Interviewer: The target is an archaeal 4Fe-4S ferredoxin-type domain-containing protein, with this sequence: MQIYRLKINKNTCIGCNICVTSCPINFNQLKEMGYLTQENAVILVKNGMAYDIFTEGRTHNCDGCGVCVKFCPVSAIKLELLES

The starting binder is an antibody Fv: VH: EVQLVESGGGLVQPGGSLRLSCAASGFTFSKHQMNWVRQAPGKGLEWVGEIDSEPNSYTTHYAESVKGRFTISRDDSKNSLYLQMNSLKTEDTAVYYCARFTYYYDPDGNTLVKDVPWGQGTTVTVSS VL: DIVMTQTPLSLSVTPGQPASISCKSSQSLDDYNGYTDLNWVLQKPGQSPQRLIYEVSNRFSGVPDRFSGSGSGTDFTLKISRVEAEDVGVYYCMQDSWLLTFGQGTKLEIK

Structure prediction before any mutation:
């Protein structure tokens, strides 16, 4: 089983939400549900800081696509694979 | 059977260059971030840098002490990690380890996670 | 860079007695996801380092249960409930929250 984590540089993140809206899984949930919560999102912003939704030992529903990494304007996001 | 084996260490003069290699086996090398860590004689551990896997576009990061002088690369087809060291200084004298710090995560909550052992290290001596 | 500060830097322990090592980070290692990227590493004499604990308190396979980790925020502790002769070495805390940094190390000796 592939386990992915997203790590956020707390010193450089500006809370812009670009990672939230660029994530394809988040986008599909927005289309279907009209909103994002900790129950349906991969990554959110809280108090000006991005964080991944980490449940059951993995980032929730993350498929490791790396779009959030590429689109972060301040390069504050890393994707890590944990071998399963 | 999981192994990391460093090589390429030796004696070099200040200002010289050296290329270290790390051969990986027993795991899917191409999927994992890899790291270089060094230890000067009688000193503690110091992170040197990292290279990410393909999903992160092979991004590298370096400790400030080596930035601009050291370059990390990888060849996923050869399961190999490299450290190119240029403009070497006496304070670069150390045993150099390659390491994988990513780990297996058991979704069933089992705490019996196996780690990847560090390699044996390769010694770099920078001396006149 | 996240600075990791260990205390004490040296520790002499009578076999069978407990030991405790403190590690403080220059910024919180907590995240809103509840994940805390704090590890403990042991280097026995003449050997390569080995990780003992990941995510504050989880032992890697093969690590004896006399080792336990705890803490949150900036303050972390490694405890050995009953020190054995084989526990001699240098203990490092290591954060991998953003990049990697090590503490200075704590040398454990048997008295």
């Amino acid at each position: 089983m592939q386990i992915y984590r997203l790590k956020i540089n707390k010193n450089t993140c500006i809370g812009c939400n670009i990672c939230v809206t660029s994530c394809p899984i988040n986008f599909n949930q927005l289309k279907e549900m009209g909103y994002l919560t900790q129950e349906n999102a991969v990554i959110l912003v809280k108090n000006g800081m991005a964080y991944d939704i980490f449940t059951e030992g993995r980032t929730h529903n993350c498929d490791g696509c790396g779009v959030c990494v590429k689109f972060c304007p301040v390069s504050a996001i890393k994707l890590e694979l944990l071998e399963s | 059977e999981v192994q990391l084996v460093e090589s390429g260490g030796g004696l070099v003069q200040p200002g010289g260059s050296l290329r270290l290699s790390c051969a990986a086996s027993g795991f899917t090398f191409s999927k994992h971030q890899m790291n270089w860590v060094r230890q000067a004689p009688g000193k503690g551990l110091e992170w040197v840098g990292e290279i990410d896997s393909e999903p992160n576009s092979y991004t590298t990061h370096y400790a400030e002490s080596v930035k601009g002088r050291f370059t990390i690369s990888r060849d996923d087809s050869k399961n190999s990690l490299y450290l190119q060291m240029n403009s070497l200084k006496t304070e670069d004298t150390a045993v150099y380890y390659c390491a994988r710090f990513t780990y297996y995560y058991d979704p069933d909550g089992n705490t019996l996670v196996k780690d990847v052992p560090w390699g044996q290290g390769t010694t770099v001596t920078v001396s006149s | 860079d996240i600075v990791m500060t260990q205390t004490p830097l040296s520790l002499s322990v009578t076999p069978g007695q407990p030991a405790s090592i403190s590690c403080k980070s220059s910024q919180s290692l907590d995240d809103y996801n509840g994940y805390t990227d704090l590890n403990w590493v042991l280097q026995k004499p003449g050997q390569s380092p080995q990780r003992l604990i990941y995510e504050v308190s989880n032992r890697f396979s093969g690590v004896p249960d006399r080792f336990s980790g705890s803490g949150s925020g900036t303050d972390f502790t490694l405890k050995i409930s009953r020190v054995e002769a084989e526990d001699v070495g240098v203990y490092y805390c290591m954060q991998d929250s953003w990049l990697l940094t090590f503490g200075q190390g704590t040398k454990l000796e048997i008295k």

Where do they meet?

Designer: Mostly along the target's strands and adjoining loops. The light chain covers target Arg5 to Asn11 and the patch around Tyr51, while the heavy chain follows target Lys78 to Ser84. Numbering runs sequentially along each chain, without an antibody scheme. All structures and binding effects here are computational predictions, not experimental measurements.

Interviewer: Does light-chain Y32V/D37G/S97G improve affinity?

Designer: No, predicted affinity drops. In the starting design, light-chain Tyr32 lies against target Lys46 and Tyr51 and hydrogen-bonds to Asn47. Light-chain Asp37 forms a salt bridge with target Arg5, and light-chain Ser97 grazes target Lys7. Losing the ring and the charge may both hurt, but the variant has no reliable modelled placement, and the effects cannot be separated.

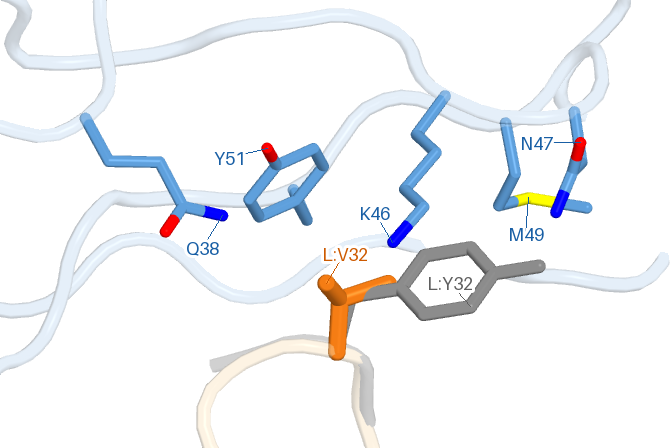
Light-chain Y32V is shown near target Lys46, Asn47 and Tyr51, with the old side chain gray, the new one orange and target residues blue. Dashes in these pictures mark polar contacts in a single prediction; some don't hold up in repeat predictions, and the text doesn't count them.

Interviewer: What does heavy-chain R100K with light-chain Y32T/S97T do to binding?

Designer: Nothing notable; predicted binding holds steady, so the starting design remains the current lead. Heavy-chain Lys100 loses arginine's salt bridge to target Glu83. Light-chain Thr32 keeps only the contact with target Tyr51, and light-chain Thr97 stays peripheral. A new backbone hydrogen bond from light-chain Trp98 to target Lys78 may offset the losses.

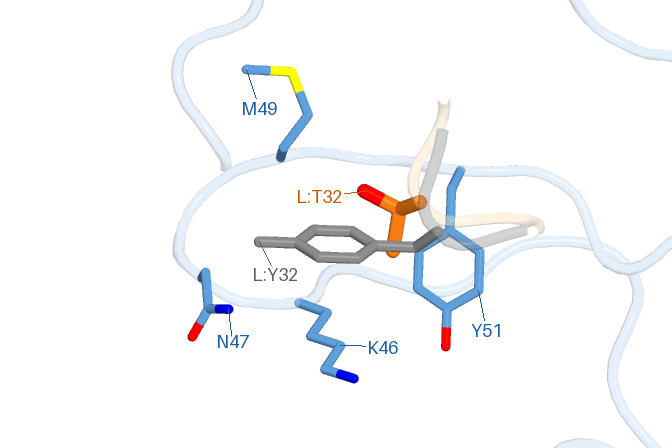
Light-chain Y32T is shown beside target Lys46, Asn47 and Tyr51.

Interviewer: Would light-chain N33P be worth keeping?

Designer: No, predicted binding declines sharply. Light-chain Asn33, in CDR-L1, hydrogen-bonds to target Asp52 and rests against Phe54. Proline cannot donate that bond and restricts the backbone, which may distort the loop, though the variant's own contacts are uncertain.

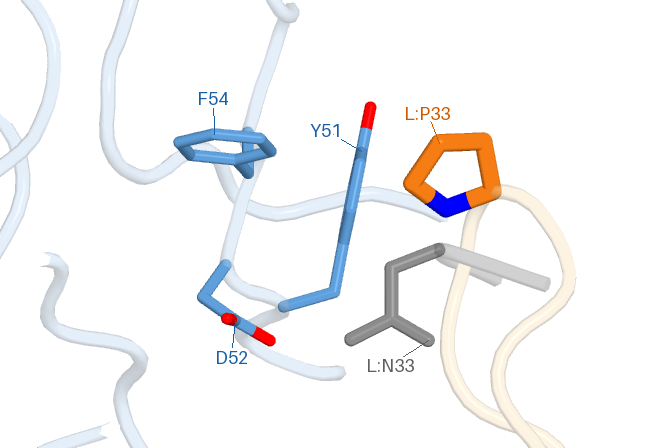
Light-chain N33P is shown with target Tyr51, Asp52 and Phe54.

Interviewer: How would binding shift with light-chain W98I?

Designer: It is predicted to weaken greatly. This CDR-L3 tryptophan spans target Ile8, Asn9, Ala76, Ile77 and Lys78, bridging separate stretches of the chain. No dependable binding arrangement emerges with isoleucine, which is hydrophobic but probably too small to replace the broad, flat indole.

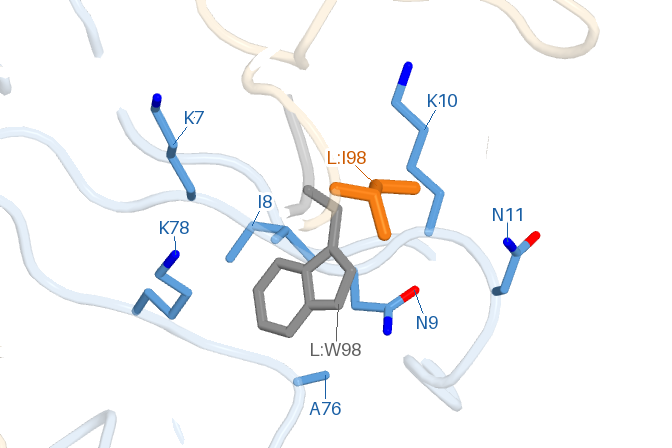
Light-chain W98I is overlaid on the earlier design's pose, near target Ile8, Asn9, Ala76 and Lys78.

Interviewer: Would heavy-chain Y105L with light-chain Y32D/W98Y outcompete the current lead?

Designer: No, it is predicted to lose by a wide margin, and its position on the target is unresolved. Heavy-chain Tyr105 originally meets target Phe54, Gly57 and Leu82. Its ring disappears along with that of light-chain Tyr32, while light-chain Trp98 shrinks. Lost aromatic surface is a plausible cause, but no single substitution can be blamed.

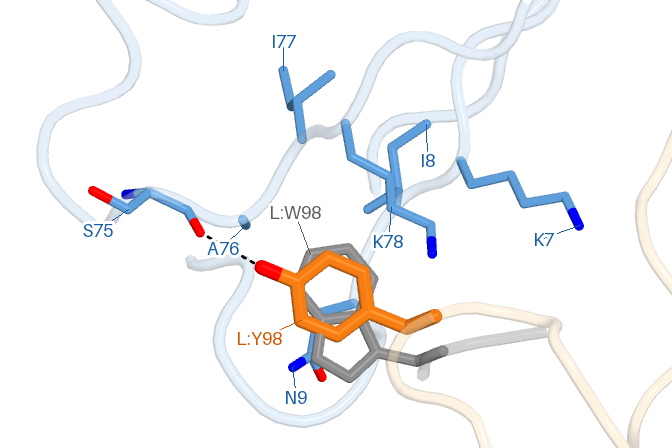
Light-chain W98Y is shown among target Ile8, Asn9, Ala76, Ile77 and Lys78.

Interviewer: Can you tell me whether light-chain S97W improves affinity?

Designer: Computed affinity drops. Light-chain Ser97 only brushes target Lys7, but slight contact need not mean spare room. Tryptophan may crowd the loop next to light-chain Trp98, although there is no trustworthy model of the complex to confirm it.

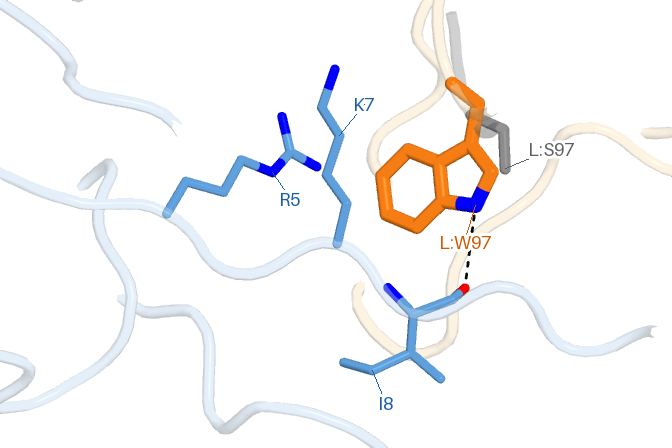
Light-chain S97W is shown near target Arg5, Lys7 and Ile8.

Interviewer: What does heavy-chain T102V/D106K with light-chain D96Y do?

Designer: It strengthens predicted binding and becomes the current lead. In CDR-H3, Thr102 only skims target Glu80 and Leu81, whereas the similarly sized, nonpolar valine settles against Glu83. Heavy-chain residue 106 has no lasting contact either way. Light-chain Tyr96 gives up the salt bridge to target Lys7 but retains the backbone hydrogen bond. Elsewhere, light-chain Asp31 gains a salt bridge to target Arg5, and some heavy-chain packing is lost. The fit may be better overall, but the credit belongs to the set.

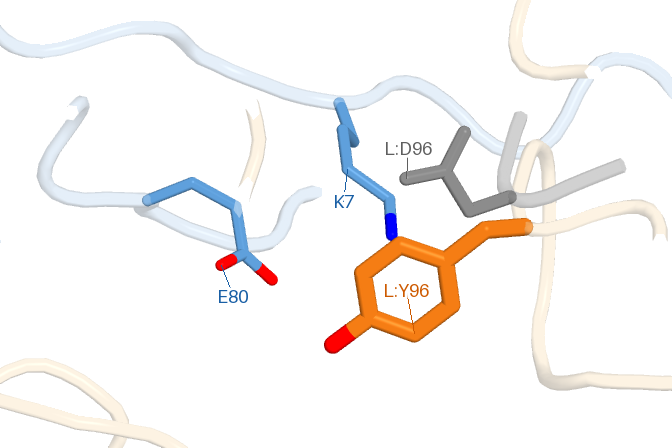
Light-chain D96Y is shown with target Lys7 and Glu80.

Interviewer: If heavy-chain Q33M were adopted, would it be worth keeping?

Designer: No, modelled binding declines. Glutamine and methionine at this CDR-H1 position both make only glancing contact with target Lys78 and Glu80, so the contacts don't explain it. A polar amide may simply suit those charged neighbours better.

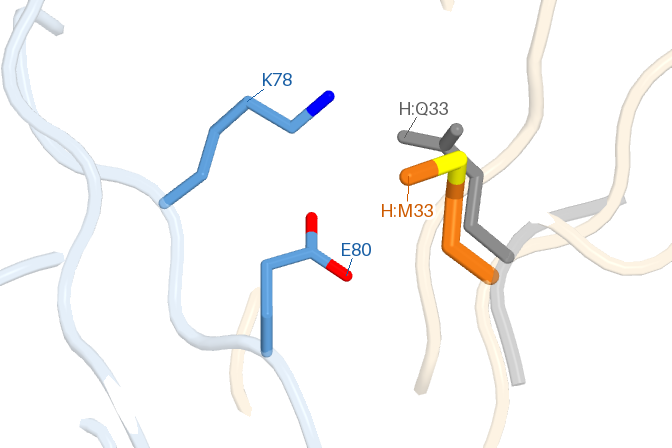
Heavy-chain Q33M is shown beside target Lys78 and Glu80.

Interviewer: How would binding respond to heavy-chain E50Y?

Designer: It is expected to weaken. Heavy-chain Glu50, in CDR-H2, forms a salt bridge with target Lys78, which the neutral tyrosine hardly engages. Light-chain Asp37 gains a bridge to target Lys7, but that apparently does not repay the loss.

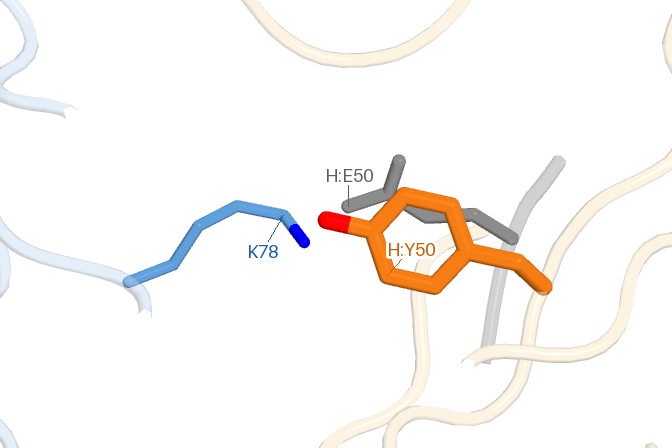
Heavy-chain E50Y is shown with target Lys78.

Interviewer: Would the heavy-chain S57Y variant outcompete the current lead?

Designer: Yes, the predictions suggest it would, and it is carried forward. Serine at this CDR-H2 position has no consistent contact. Tyrosine reaches the target's short helix, hydrogen-bonding to the backbone of Gly66 and lying against Gly66, Val69 and Lys70. Glycine's lack of a side chain probably lets the ring approach closely, while valine and the lysine stem offer nonpolar surface.

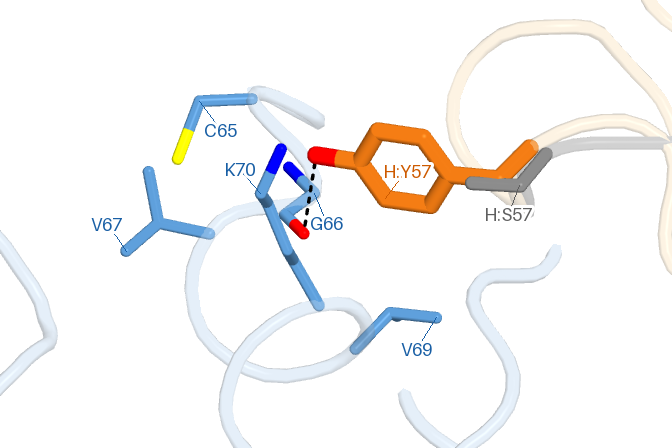
Heavy-chain S57Y is shown near target Gly66, Val69 and Lys70.

Interviewer: Does heavy-chain Y57V with light-chain W98T/L99Y improve affinity?

Designer: No, predicted affinity falls steeply. Heavy-chain Val57 retains only the contact with target Lys70. Light-chain Thr98 merely grazes target Asn9 and Asn11, and light-chain residue 99 trades a faint contact with target Lys78 for one with Asn9. Heavy-chain Asn56 and Tyr103 gain contacts, but these seem unable to replace what the lost rings cover.

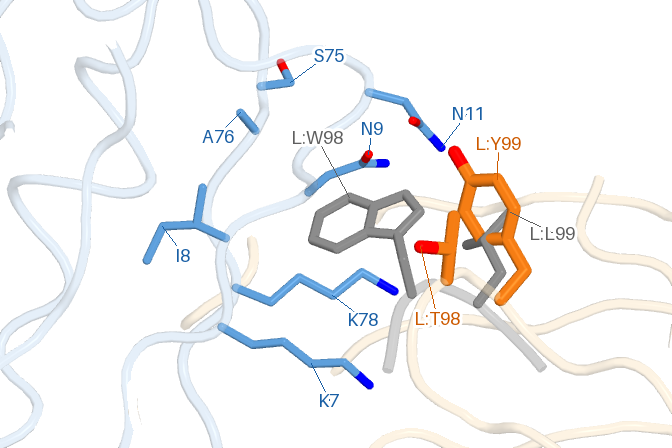
Light-chain W98T/L99Y is shown with target Lys7, Asn9, Asn11 and Lys78.

Interviewer: What does heavy-chain Y57G do to binding?

Designer: It weakens predicted binding. Glycine gives up the hold on target Gly66, Val69 and Lys70. Light-chain Trp98 also loses contact with target Lys7, while heavy-chain Lys31 gains a hydrogen bond to target Gln2. Together with the serine comparison, this suggests that position 57 benefits from a side chain long enough to reach the helix.

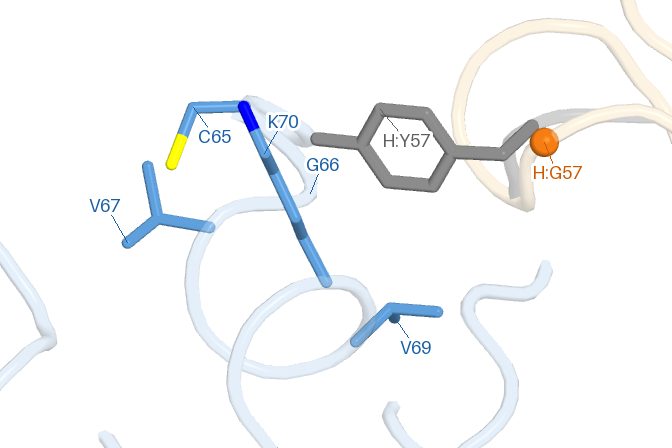
Heavy-chain Y57G is shown beside target Gly66, Val69 and Lys70.

Interviewer: Would heavy-chain P55W be worth adopting?

Designer: No, computed binding declines severely. Tryptophan keeps proline's contact with target Leu79 and adds Tyr4, and heavy-chain Asn56 now meets target Lys78, so the contacts alone don't account for it. Proline may hold CDR-H2 in a useful shape, or the indole may fit only with strain.

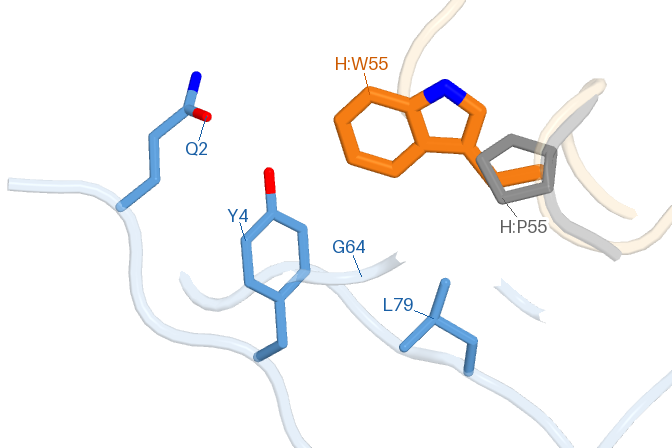
Heavy-chain P55W is shown near target Tyr4 and Leu79.

Interviewer: How would binding shift with heavy-chain K106N?

Designer: It is predicted to strengthen, making this the current lead. Neither residue at this CDR-H3 position stays in touch with the target, so direct contacts offer no explanation. An effect on loop shape or overall charge is possible.

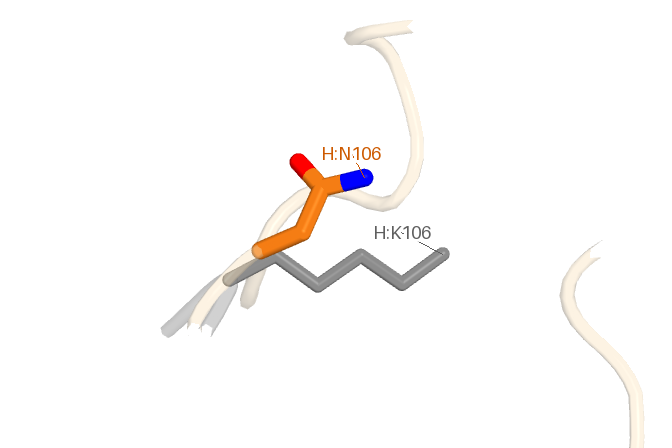
Heavy-chain K106N is shown with no target residue close enough to draw.

Interviewer: Would heavy-chain F101L/Y103H with light-chain Y96D outcompete the current lead?

Designer: Plausibly not; they are evenly matched in the predictions, so the lead stays. Heavy-chain residue 101 remains at the fringe of target Glu80. Heavy-chain Tyr103 lies against target Arg5 and Leu82, with a backbone hydrogen bond to Glu80. Histidine instead hydrogen-bonds to Arg5 and leans on Glu80, preserving the backbone pairing with Glu83. Light-chain Asp96 restores the salt bridge to target Lys7. These exchanges may roughly cancel.

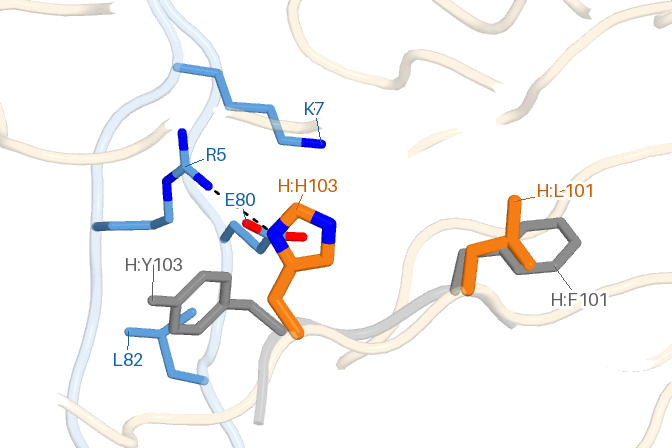
Heavy-chain F101L/Y103H is shown with target Arg5, Lys7, Glu80 and Leu82.

Interviewer: Does heavy-chain Y57G/D108Y with light-chain N33P improve affinity?

Designer: No, predicted affinity drops greatly. Heavy-chain Gly57 lets go of the helix, and light-chain Pro33 loses the hydrogen bonds to target Asp52. Heavy-chain Tyr108, replacing an aspartate with no stable contact, only brushes target Glu56. Heavy-chain Tyr103 also loses its backbone bond to target Glu80. Both Y57G and N33P are unfavourable alone, so the effect of D108Y is unclear.

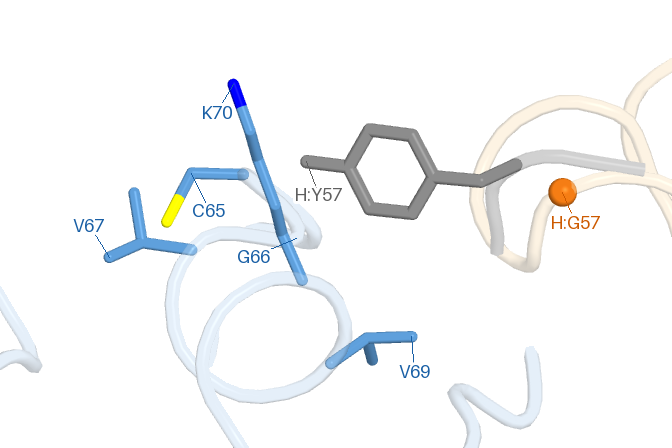
Heavy-chain Y57G is shown near target Cys65, Gly66, Val69 and Lys70.

Interviewer: Which design comes out best overall?

Designer: The one carrying heavy-chain S57Y/T102V/D106N and light-chain D96Y. It is predicted to bind far better than the start, with a confidently modelled interface. Its sequence is: VH: EVQLVESGGGLVQPGGSLRLSCAASGFTFSKHQMNWVRQAPGKGLEWVGEIDSEPNYYTTHYAESVKGRFTISRDDSKNSLYLQMNSLKTEDTAVYYCARFVYYYNPDGNTLVKDVPWGQGTTVTVSS VL: DIVMTQTPLSLSVTPGQPASISCKSSQSLDDYNGYTDLNWVLQKPGQSPQRLIYEVSNRFSGVPDRFSGSGSGTDFTLKISRVEAEDVGVYYCMQYSWLLTFGQGTKLEIK

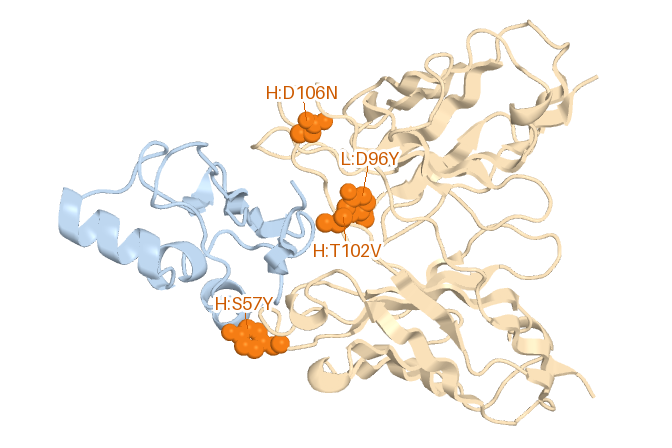
The whole final complex is shown with the target pale blue, the binder pale orange and side chains that differ from the start as orange spheres.

Interviewer: What does this target want from a binder?

Designer: The predictions favor broad aromatic side chains at particular sites: light-chain Trp98 across target Ile8 and Ala76 to Lys78, and heavy-chain Tyr57 against target Gly66, Val69 and Lys70. They also favor matched polar partners, with acidic heavy-chain Glu50 facing target Lys78 and light-chain Asn33 hydrogen-bonding to target Asp52. The best model pairs the CDR-H3 backbone with target Glu83. Asparagine is preferred to lysine at heavy-chain 106, while heavy-chain Val102 and light-chain Tyr96 are supported only as part of a combination.

The predictions argue against shrinking those aromatic anchors, putting proline at light-chain 33 or replacing heavy-chain Gln33 with methionine. They also disfavor tryptophan in place of heavy-chain Pro55 or light-chain Ser97. Added bulk seems to help where it reaches unused target surface without disturbing the loop that carries it.